The target is an SCP domain-containing protein from the Terrabacteria group, possibly one domain of a longer chain: MTIAQEILRLVNVERQRVNAPPLVLNDKLTTAAQRHAQDMATSRRMSHTGSDGSTMRSRIDATQYNWSTIGENVAMGQPTAAAVMAAWMSSPGHRQNILNPAFTELGVGYATGANRPYWAQVFARPR

The starting design is a 77-residue minibinder: MSIPERIDELAERLAEADPGVEAISHSMLVPVKGRELVEYREASARRTTGSPTARRLRRALRELVREYRRELERALR

Here is the predicted structure of the unmutated complex.
Amino acid sequence: MTIAQEILRLVNVERQRVNAPPLVLNDKLTTAAQRHAQDMATSRRMSHTGSDGSTMRSRIDATQYNWSTIGENVAMGQPTAAAVMAAWMSSPGHRQNILNPAFTELGVGYATGANRPYWAQVFARPR
Amino acid sequence: MSIPERIDELAERLAEADPGVEAISHSMLVPVKGRELVEYREASARRTTGSPTARRLRRALRELVREYRRELERALR
């Protein structure tokens, strides 16, 4: 099971508990999320702004994914998918992204830089 | 420097001061005045080494995030 599949599984466990529809992985969203996780790992900087000035919106647009709404959770330091999901679910704003019933698709990114893992998940509803 | 940029800078300084830090941040689009989609950011850090510098940076980050949340709440009303 890939890291992306494990994150998806954990997300959908939480969504099922609140009767939110499950998400599916999307390749374009994963491309955006993986590029950003790698950028954070390379720059050693956790941020929603990329080292090139990119934003959540511009990174998703660059893949030509057509969205009606989007959200992003990022993290640094958590060693496993279970650890990062527990951290995100313990925070109301991160939990709101994960549980938002408007989202239908998910992208996942993971990278390690200087012995520190970086995580990104990108949520969207297509247009 | 905007509050989101200051949040990012504090998180970066905290990561430099505390090799074991674990941090999270989220972003979402929220409508303001029914027309604009504004990116909201919130960050927190859970694990620190306990050094005086790391503790001070963690407190500053927490306070700045609270300030930003209050400003967004006013804008959404």

The site centers on a target strand running from I70 to M76, with H48 and H94 nearby. The binder's first strand, E22 to L29, pairs with it through backbone hydrogen bonds. The binder's first helix and the following loop face target R45, S47, M76 and R116, while its second strand passes target H48 and T49. Every structure and every effect on binding described here comes from a computer model's assessment of the interface, and none has been measured. Each design is made from the best one so far, the incumbent, and is compared with it.

The first design carries V21E, at a binder loop residue that only grazes target M76, G77 and R116. The modelled interaction gets much weaker, and the binder can no longer be placed reliably. The valine's faint contacts do not explain so large an effect, though it may help shape the loop leading into the first strand.

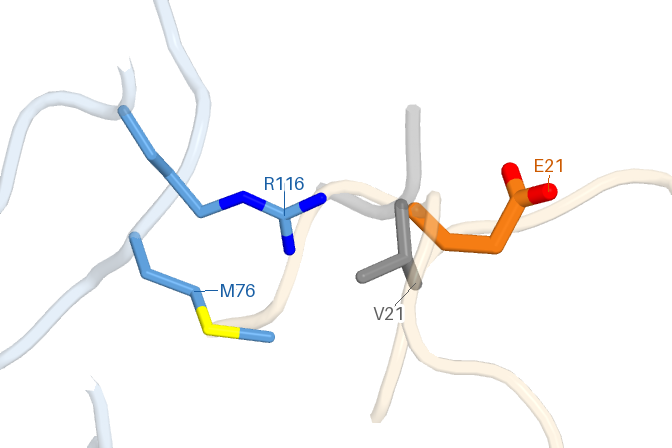
V21E beside target M76 and R116, with the old side chain in gray, the new one in orange and target residues in blue. The close-ups each come from a single predicted structure, whose polar contacts are dashed; the description keeps to bonds found in a majority of the models.

S25Y and R41V change both binder strands. S25 lies against target M46 and H48, hydrogen-bonds to H48 and pairs with the V74 backbone, while R41 rests on target H48 and hydrogen-bonds to T49. The result is a large predicted loss, with no dependable binding arrangement. Tyrosine may be too big for the serine's space, but its effect cannot be separated from that of R41V.

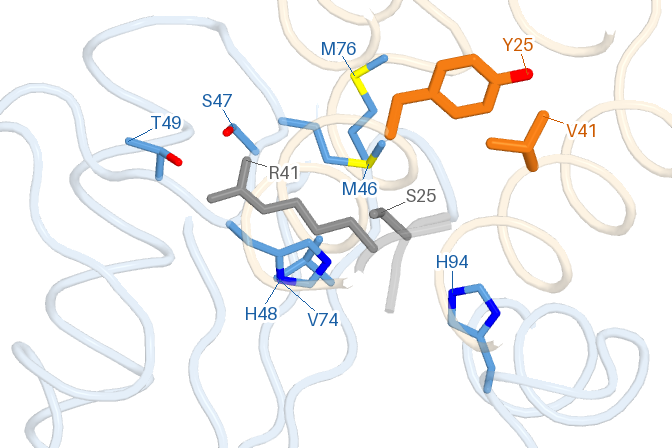
S25Y and R41V laid onto the earlier design's pose, with target M46, H48, T49, V74 and H94.

In the first helix, D8L and E12K replace acidic residues that each form a salt bridge with target R45. D8 also hydrogen-bonds to target S47. The calculation strongly disfavors the pair and leaves the binder's position uncertain. Removing both negative charges and adding a positive one beside an arginine is a plausible cause, although either mutation could dominate.

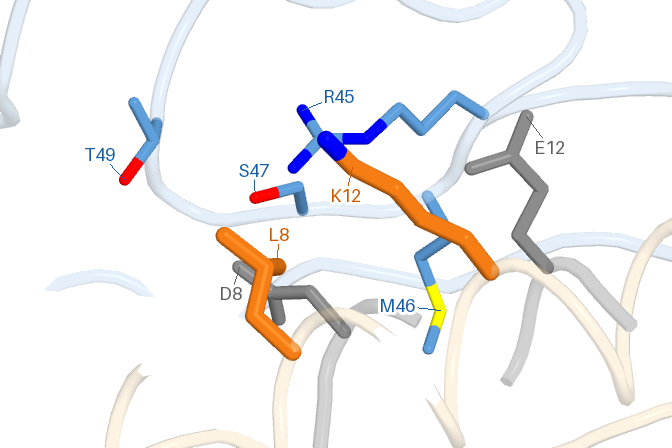
D8L and E12K superimposed on the earlier design's pose, near target R45, M46, S47 and T49.

S25A removes the binder hydroxyl that hydrogen-bonds to target H48, from a side chain that also touches M46. The modelled interaction gets weaker. Alanine keeps the backbone bonds to target H48, H94 and V74 but loses the side-chain contacts. New contacts along the strand, including backbone pairing of binder L29 with target I70, do not compensate, which suggests that the hydroxyl itself is useful.

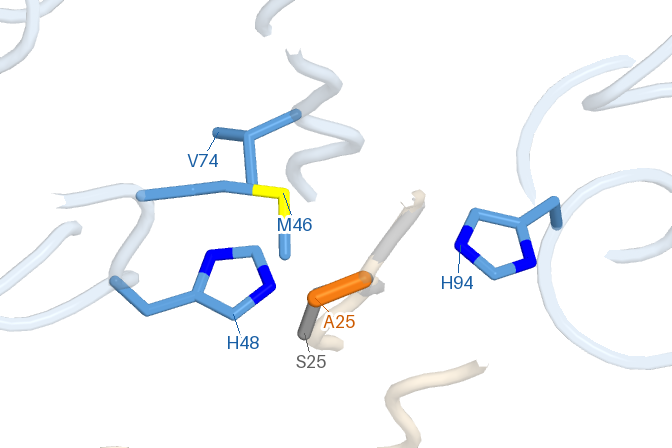
S25A among target M46, H48, V74 and H94.

A15D alters a helix residue that sits against target M76 and bonds through its backbone to R116. This brings a predicted loss, even though the aspartate still touches M76 and forms a salt bridge with R116. The backbone bond from position 15 disappears, while binder V21 gains one to the same arginine. Stripping water from a charge placed beside methionine may cost more than the salt bridge returns.

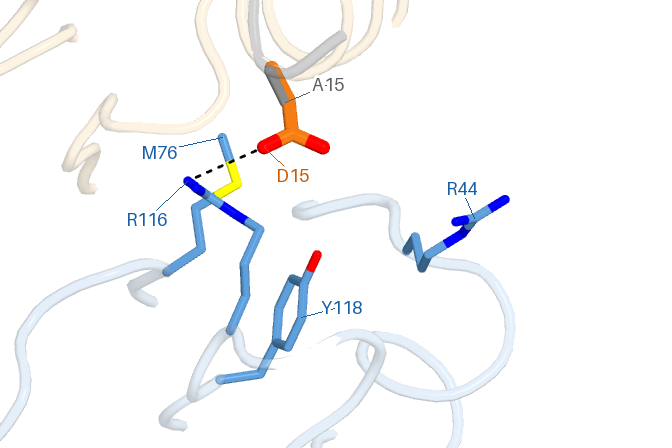
A15D with target R44, M76, R116 and Y118.

The next design combines D8N with R41E. Binder D8 engages target R45 and S47, and binder R41 engages target H48 and T49. The combination is disfavored by the calculation. N8 holds on to S47 without the salt bridge, E41 stays against H48 without the T49 bond, and binder D18 loses its backbone bond to target R116. Any of these missing polar contacts could contribute.

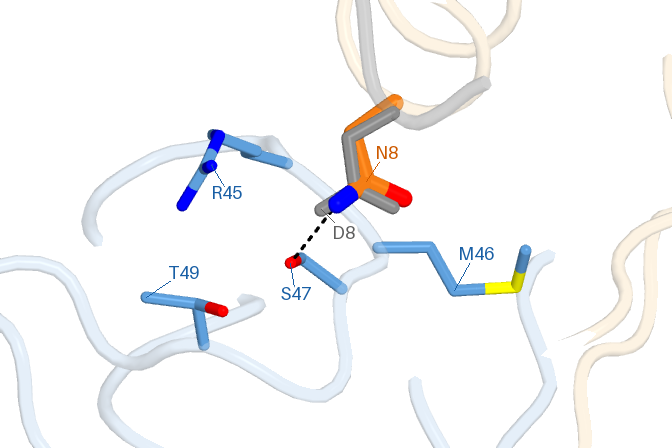
D8N next to target R45, M46, S47 and T49.

S27D and R41K both change residues resting on target H48. S27 also bonds through its backbone to target E72 and N97, and R41 reaches target T49. A predicted loss follows. D27 keeps the serine's contacts and adds target M56, whereas K41 gives up the T49 bond. That lost bond or a negative charge close to target E72 might be responsible.

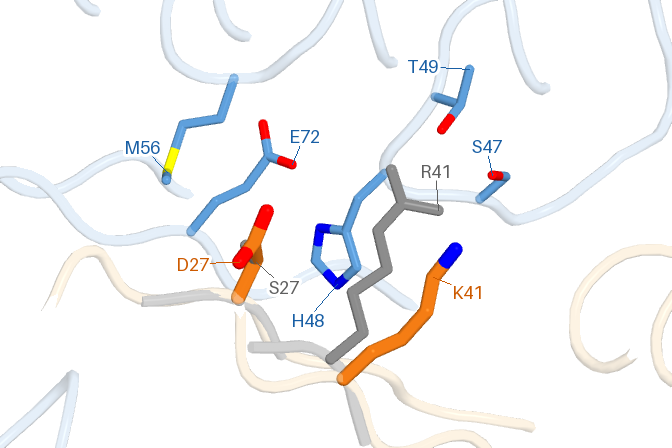
S27D and R41K with target H48, T49, M56 and E72.

A15E and L29E put glutamates where binder A15 meets target M76 and R116, and where L29 nestles against target M56, W67 and I70. The modelled interaction becomes far weaker, and no trustworthy complex emerges. The leucine's hydrophobic surroundings seem a poor home for a charge, but an acid at position 15 has already been disfavored alone, so both mutations may matter.

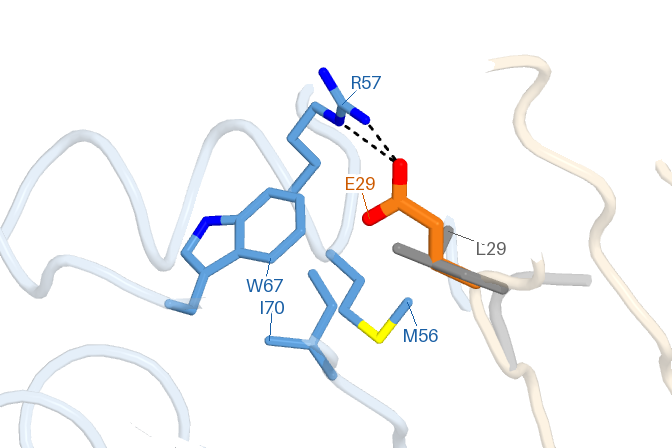
L29E beside target M56, R57, W67 and I70.

D8T comes together with M28Q. Binder D8 contacts target R45 and S47, and M28, on the first strand, leans on target Q96. The predicted loss is large, and the model cannot settle where the binder sits. Threonine cannot reproduce the aspartate's salt bridge, which offers one explanation, but the glutamine's share is unknown.

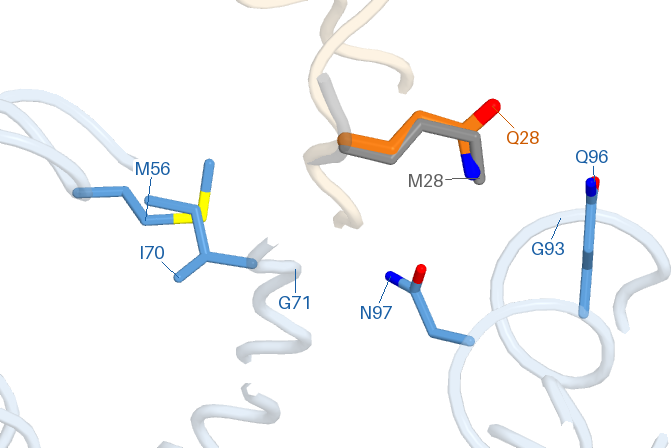
M28Q with target M56, I70, G93, Q96 and N97.

S25L puts a leucine in place of the serine that touches target M46 and hydrogen-bonds to H48. It is heavily disfavored by the calculation, which finds no convincing placement for the binder. Leucine lacks the hydroxyl, as alanine does, yet fares worse, so its bulk probably interferes with the close approach of the paired strands.

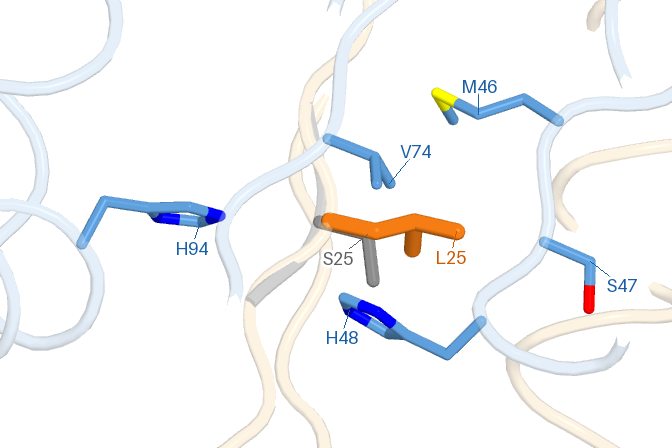
S25L among target M46, S47, H48, V74 and H94.

E12A trims away the helix glutamate that lies along target R45 and forms a salt bridge with it. The modelled interaction gets stronger, and this design becomes the incumbent. A12 hardly reaches R45 and no new contact appears, so the contacts do not explain the gain. Alanine's preference for helices may help, and an exposed salt bridge is often worth little.

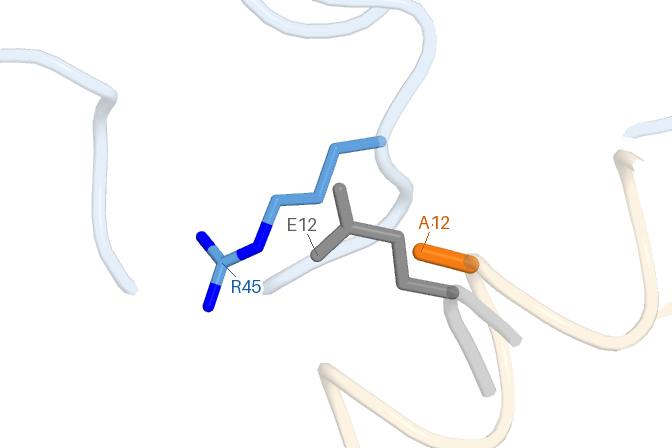
E12A beside target R45.

With E12A in place, the next design adds A11L and R41Q. Binder A11 only brushes target M76, while R41 contacts target H48 and T49. The pair gives a predicted gain, and both mutations are carried forward. L11 now presses against target M46, Q41 keeps H48 but lets go of T49, and binder D8 sits less snugly on target S47. The hydrophobic contact between leucine and methionine is an attractive explanation, though neither mutation is tested alone.

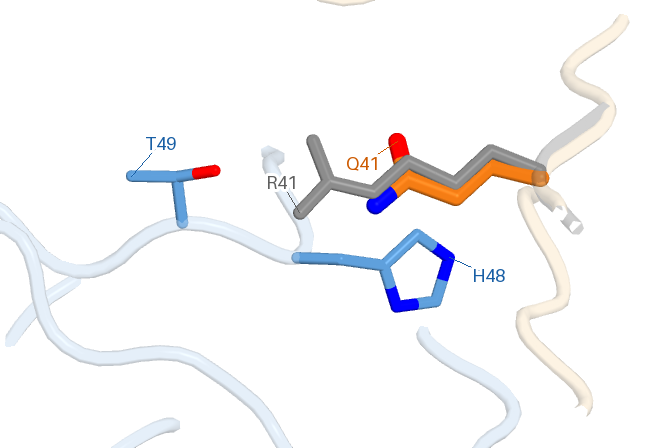
R41Q with target H48 and T49.

E39R reverses the charge of a second-strand residue that lies against target M56 in the incumbent. The calculation disfavors it. R39 finds no lasting partner on the target, and binder S27 also loses its contact with M56. A positive side chain may be unwelcome so near target R57.

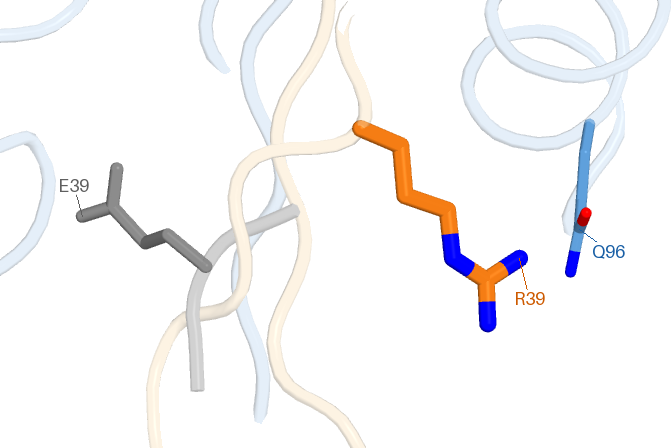
E39R with target Q96, the old binder laid onto the new pose.

M28V shortens the first-strand side chain that touches target Q96. The outcome is a predicted gain, so V28 joins L11, A12 and Q41 in the incumbent. The valine only skims target M56 and N97, and its direct contacts do not account for the improvement. Its branched side chain suits a strand and may steady the segment between binder S27 and L29.

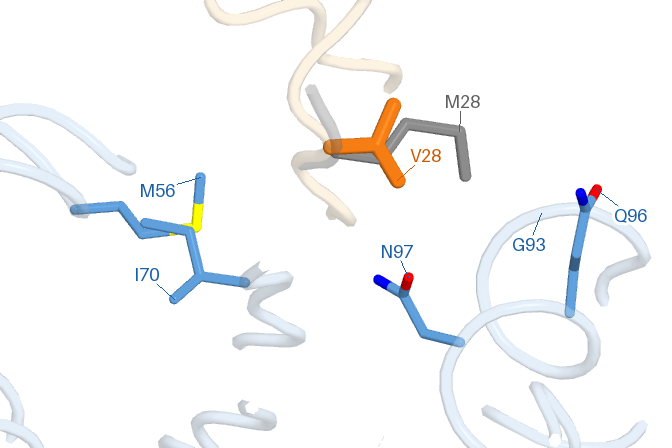
M28V near target M56, I70, G93, Q96 and N97.

V21Y places an aromatic ring at the loop position in light contact with target M76, G77 and R116. The modelled interaction weakens sharply. Y21 settles against M76 and binder R46 gains a hydrogen bond to target S90, but binder A23 loses its packing against M76. Since glutamate also does badly here, the loop may need a compact nonpolar residue to seat the adjoining strand.

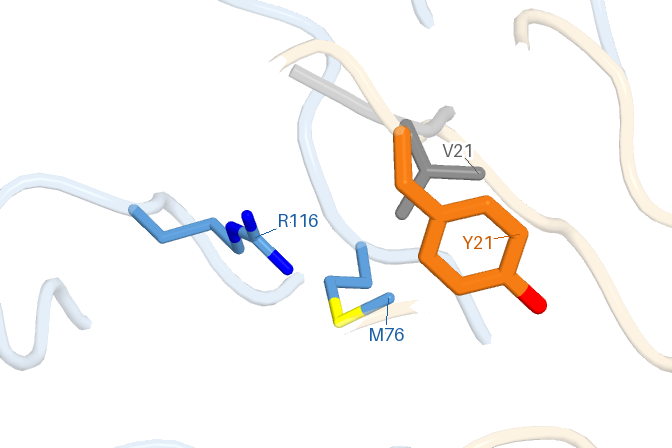
V21Y beside target M76 and R116.

E39K replaces a glutamate that, in the current incumbent, touches target M56 and hydrogen-bonds to T55 and to the backbone of M56 and R57. There is a large predicted loss. K39 makes no stable target contact and binder S27 again leaves M56, despite added contacts at binder D8, I24 and L29. A carboxylate can accept hydrogen bonds from backbone NH groups, which neither lysine nor arginine can do, and this probably contributes to both results at this position.

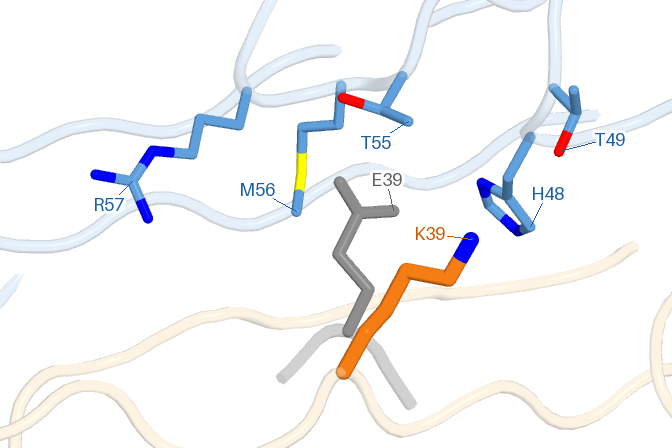
E39K with target H48, T49, T55, M56 and R57.

S25V sets a small branched side chain where the serine rests on target H48 and hydrogen-bonds to it. The calculation strongly disfavors the mutation. Valine touches target M46, H48 and V74 and keeps its backbone bonds, but the side-chain hydrogen bond is gone, and binder E39 loses its hold on the backbone of target M56 and R57. The extra packing apparently cannot replace the hydroxyl and may shift the binder's seating.

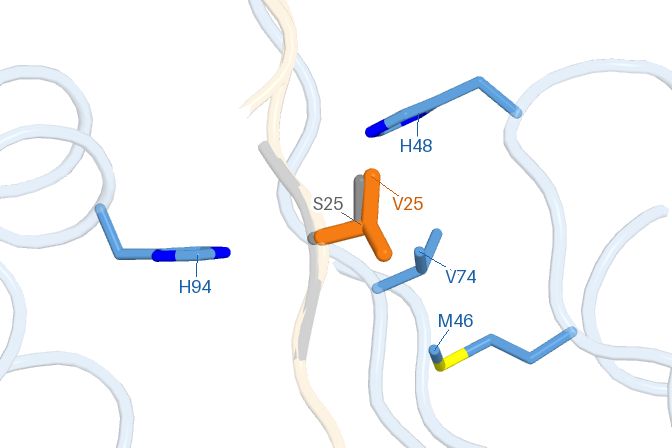
S25V among target M46, H48, V74 and H94.

S25G and Q41R remove the side chain bonded to target H48 and restore arginine where glutamine touches that same histidine. The modelled interaction gets much weaker. G25 retains the backbone bonds and R41 recovers target T49, yet the serine's side-chain contacts vanish and binder E39 again releases the backbone of target M56 and R57. A missing hydroxyl and a more flexible strand would fit the other results at position 25, though glycine's effect is not isolated.

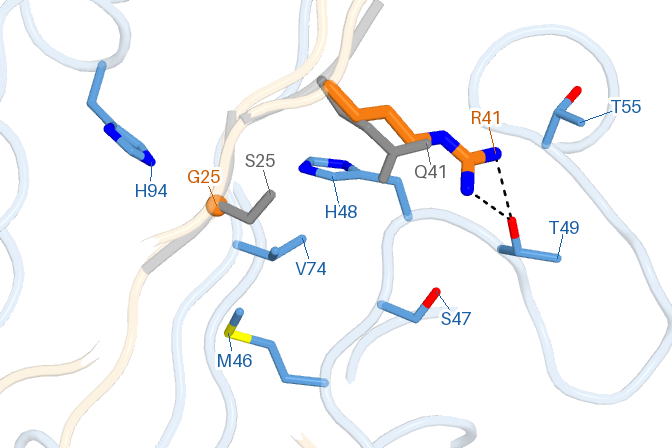
S25G and Q41R with target M46, H48, T49, V74 and H94.

P19S and E22F change a loop proline whose backbone bonds to target R116 and a strand glutamate lying against target G77 and Q78. Together they produce a predicted loss. Both new residues keep those contacts, and binder D18 gains a backbone bond to R116, but binder A23 loses its backbone bond to Q78. That loss, or a looser loop without proline, could be the reason.

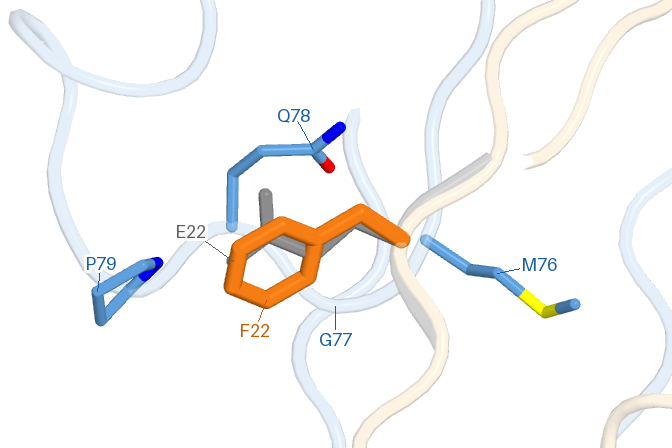
E22F next to target M76, G77, Q78 and P79.

The best design overall carries A11L, E12A, M28V and R41Q. It shows a large predicted gain over the start, and its interface is modelled with confidence. Its sequence is: MSIPERIDELLARLAEADPGVEAISHSVLVPVKGRELVEYQEASARRTTGSPTARRLRRALRELVREYRRELERALR

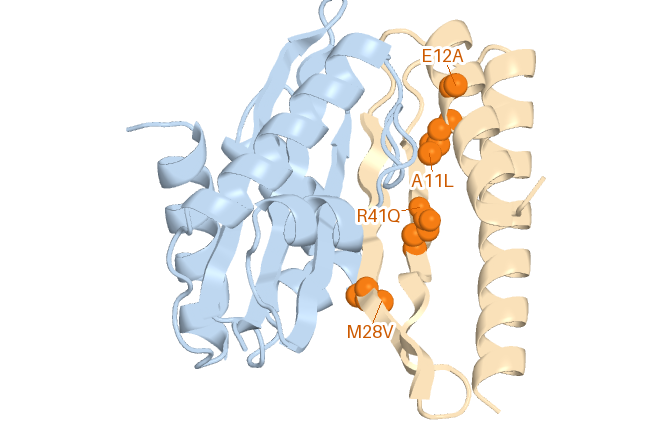
The whole final complex, with the target in pale blue, the binder in pale orange and the side chains that differ from the start as orange spheres.

For this target, the predictions favor a binder strand whose backbone pairs with target E72, V74 and M76, here through S27, S25 and A23. Serine is the clearest preference at binder position 25, being small and able to hydrogen-bond to target H48. Nonpolar side chains flank it, with binder I24 against target A87, W88 and H94, and binder L29 against target M56, W67 and I70, although neither is varied alone. On the second strand, the calculation prefers glutamate at position 39, where it can bond to target T55 and the backbone of M56 and R57, and it accepts glutamine at 41 against target H48.

On the binder helix, the favored arrangement has leucine at 11 against target M46, alanine at 12, and alanine at 15 beside target M76. Binder D8 bonds to target S47 and seems worth keeping, though it is only ever changed alongside another mutation. Valine is favored at binder positions 21 and 28 despite scant contact. The predictions argue against replacing S25, placing a positive charge at 39, putting an acid at 15 or probably at 29, and using an acidic or bulky residue at 21. They also give no reason to pursue salt bridges for their own sake: the design that adds one to target R116 is disfavored, while the one that gives up only E12's bridge to target R45 is favored.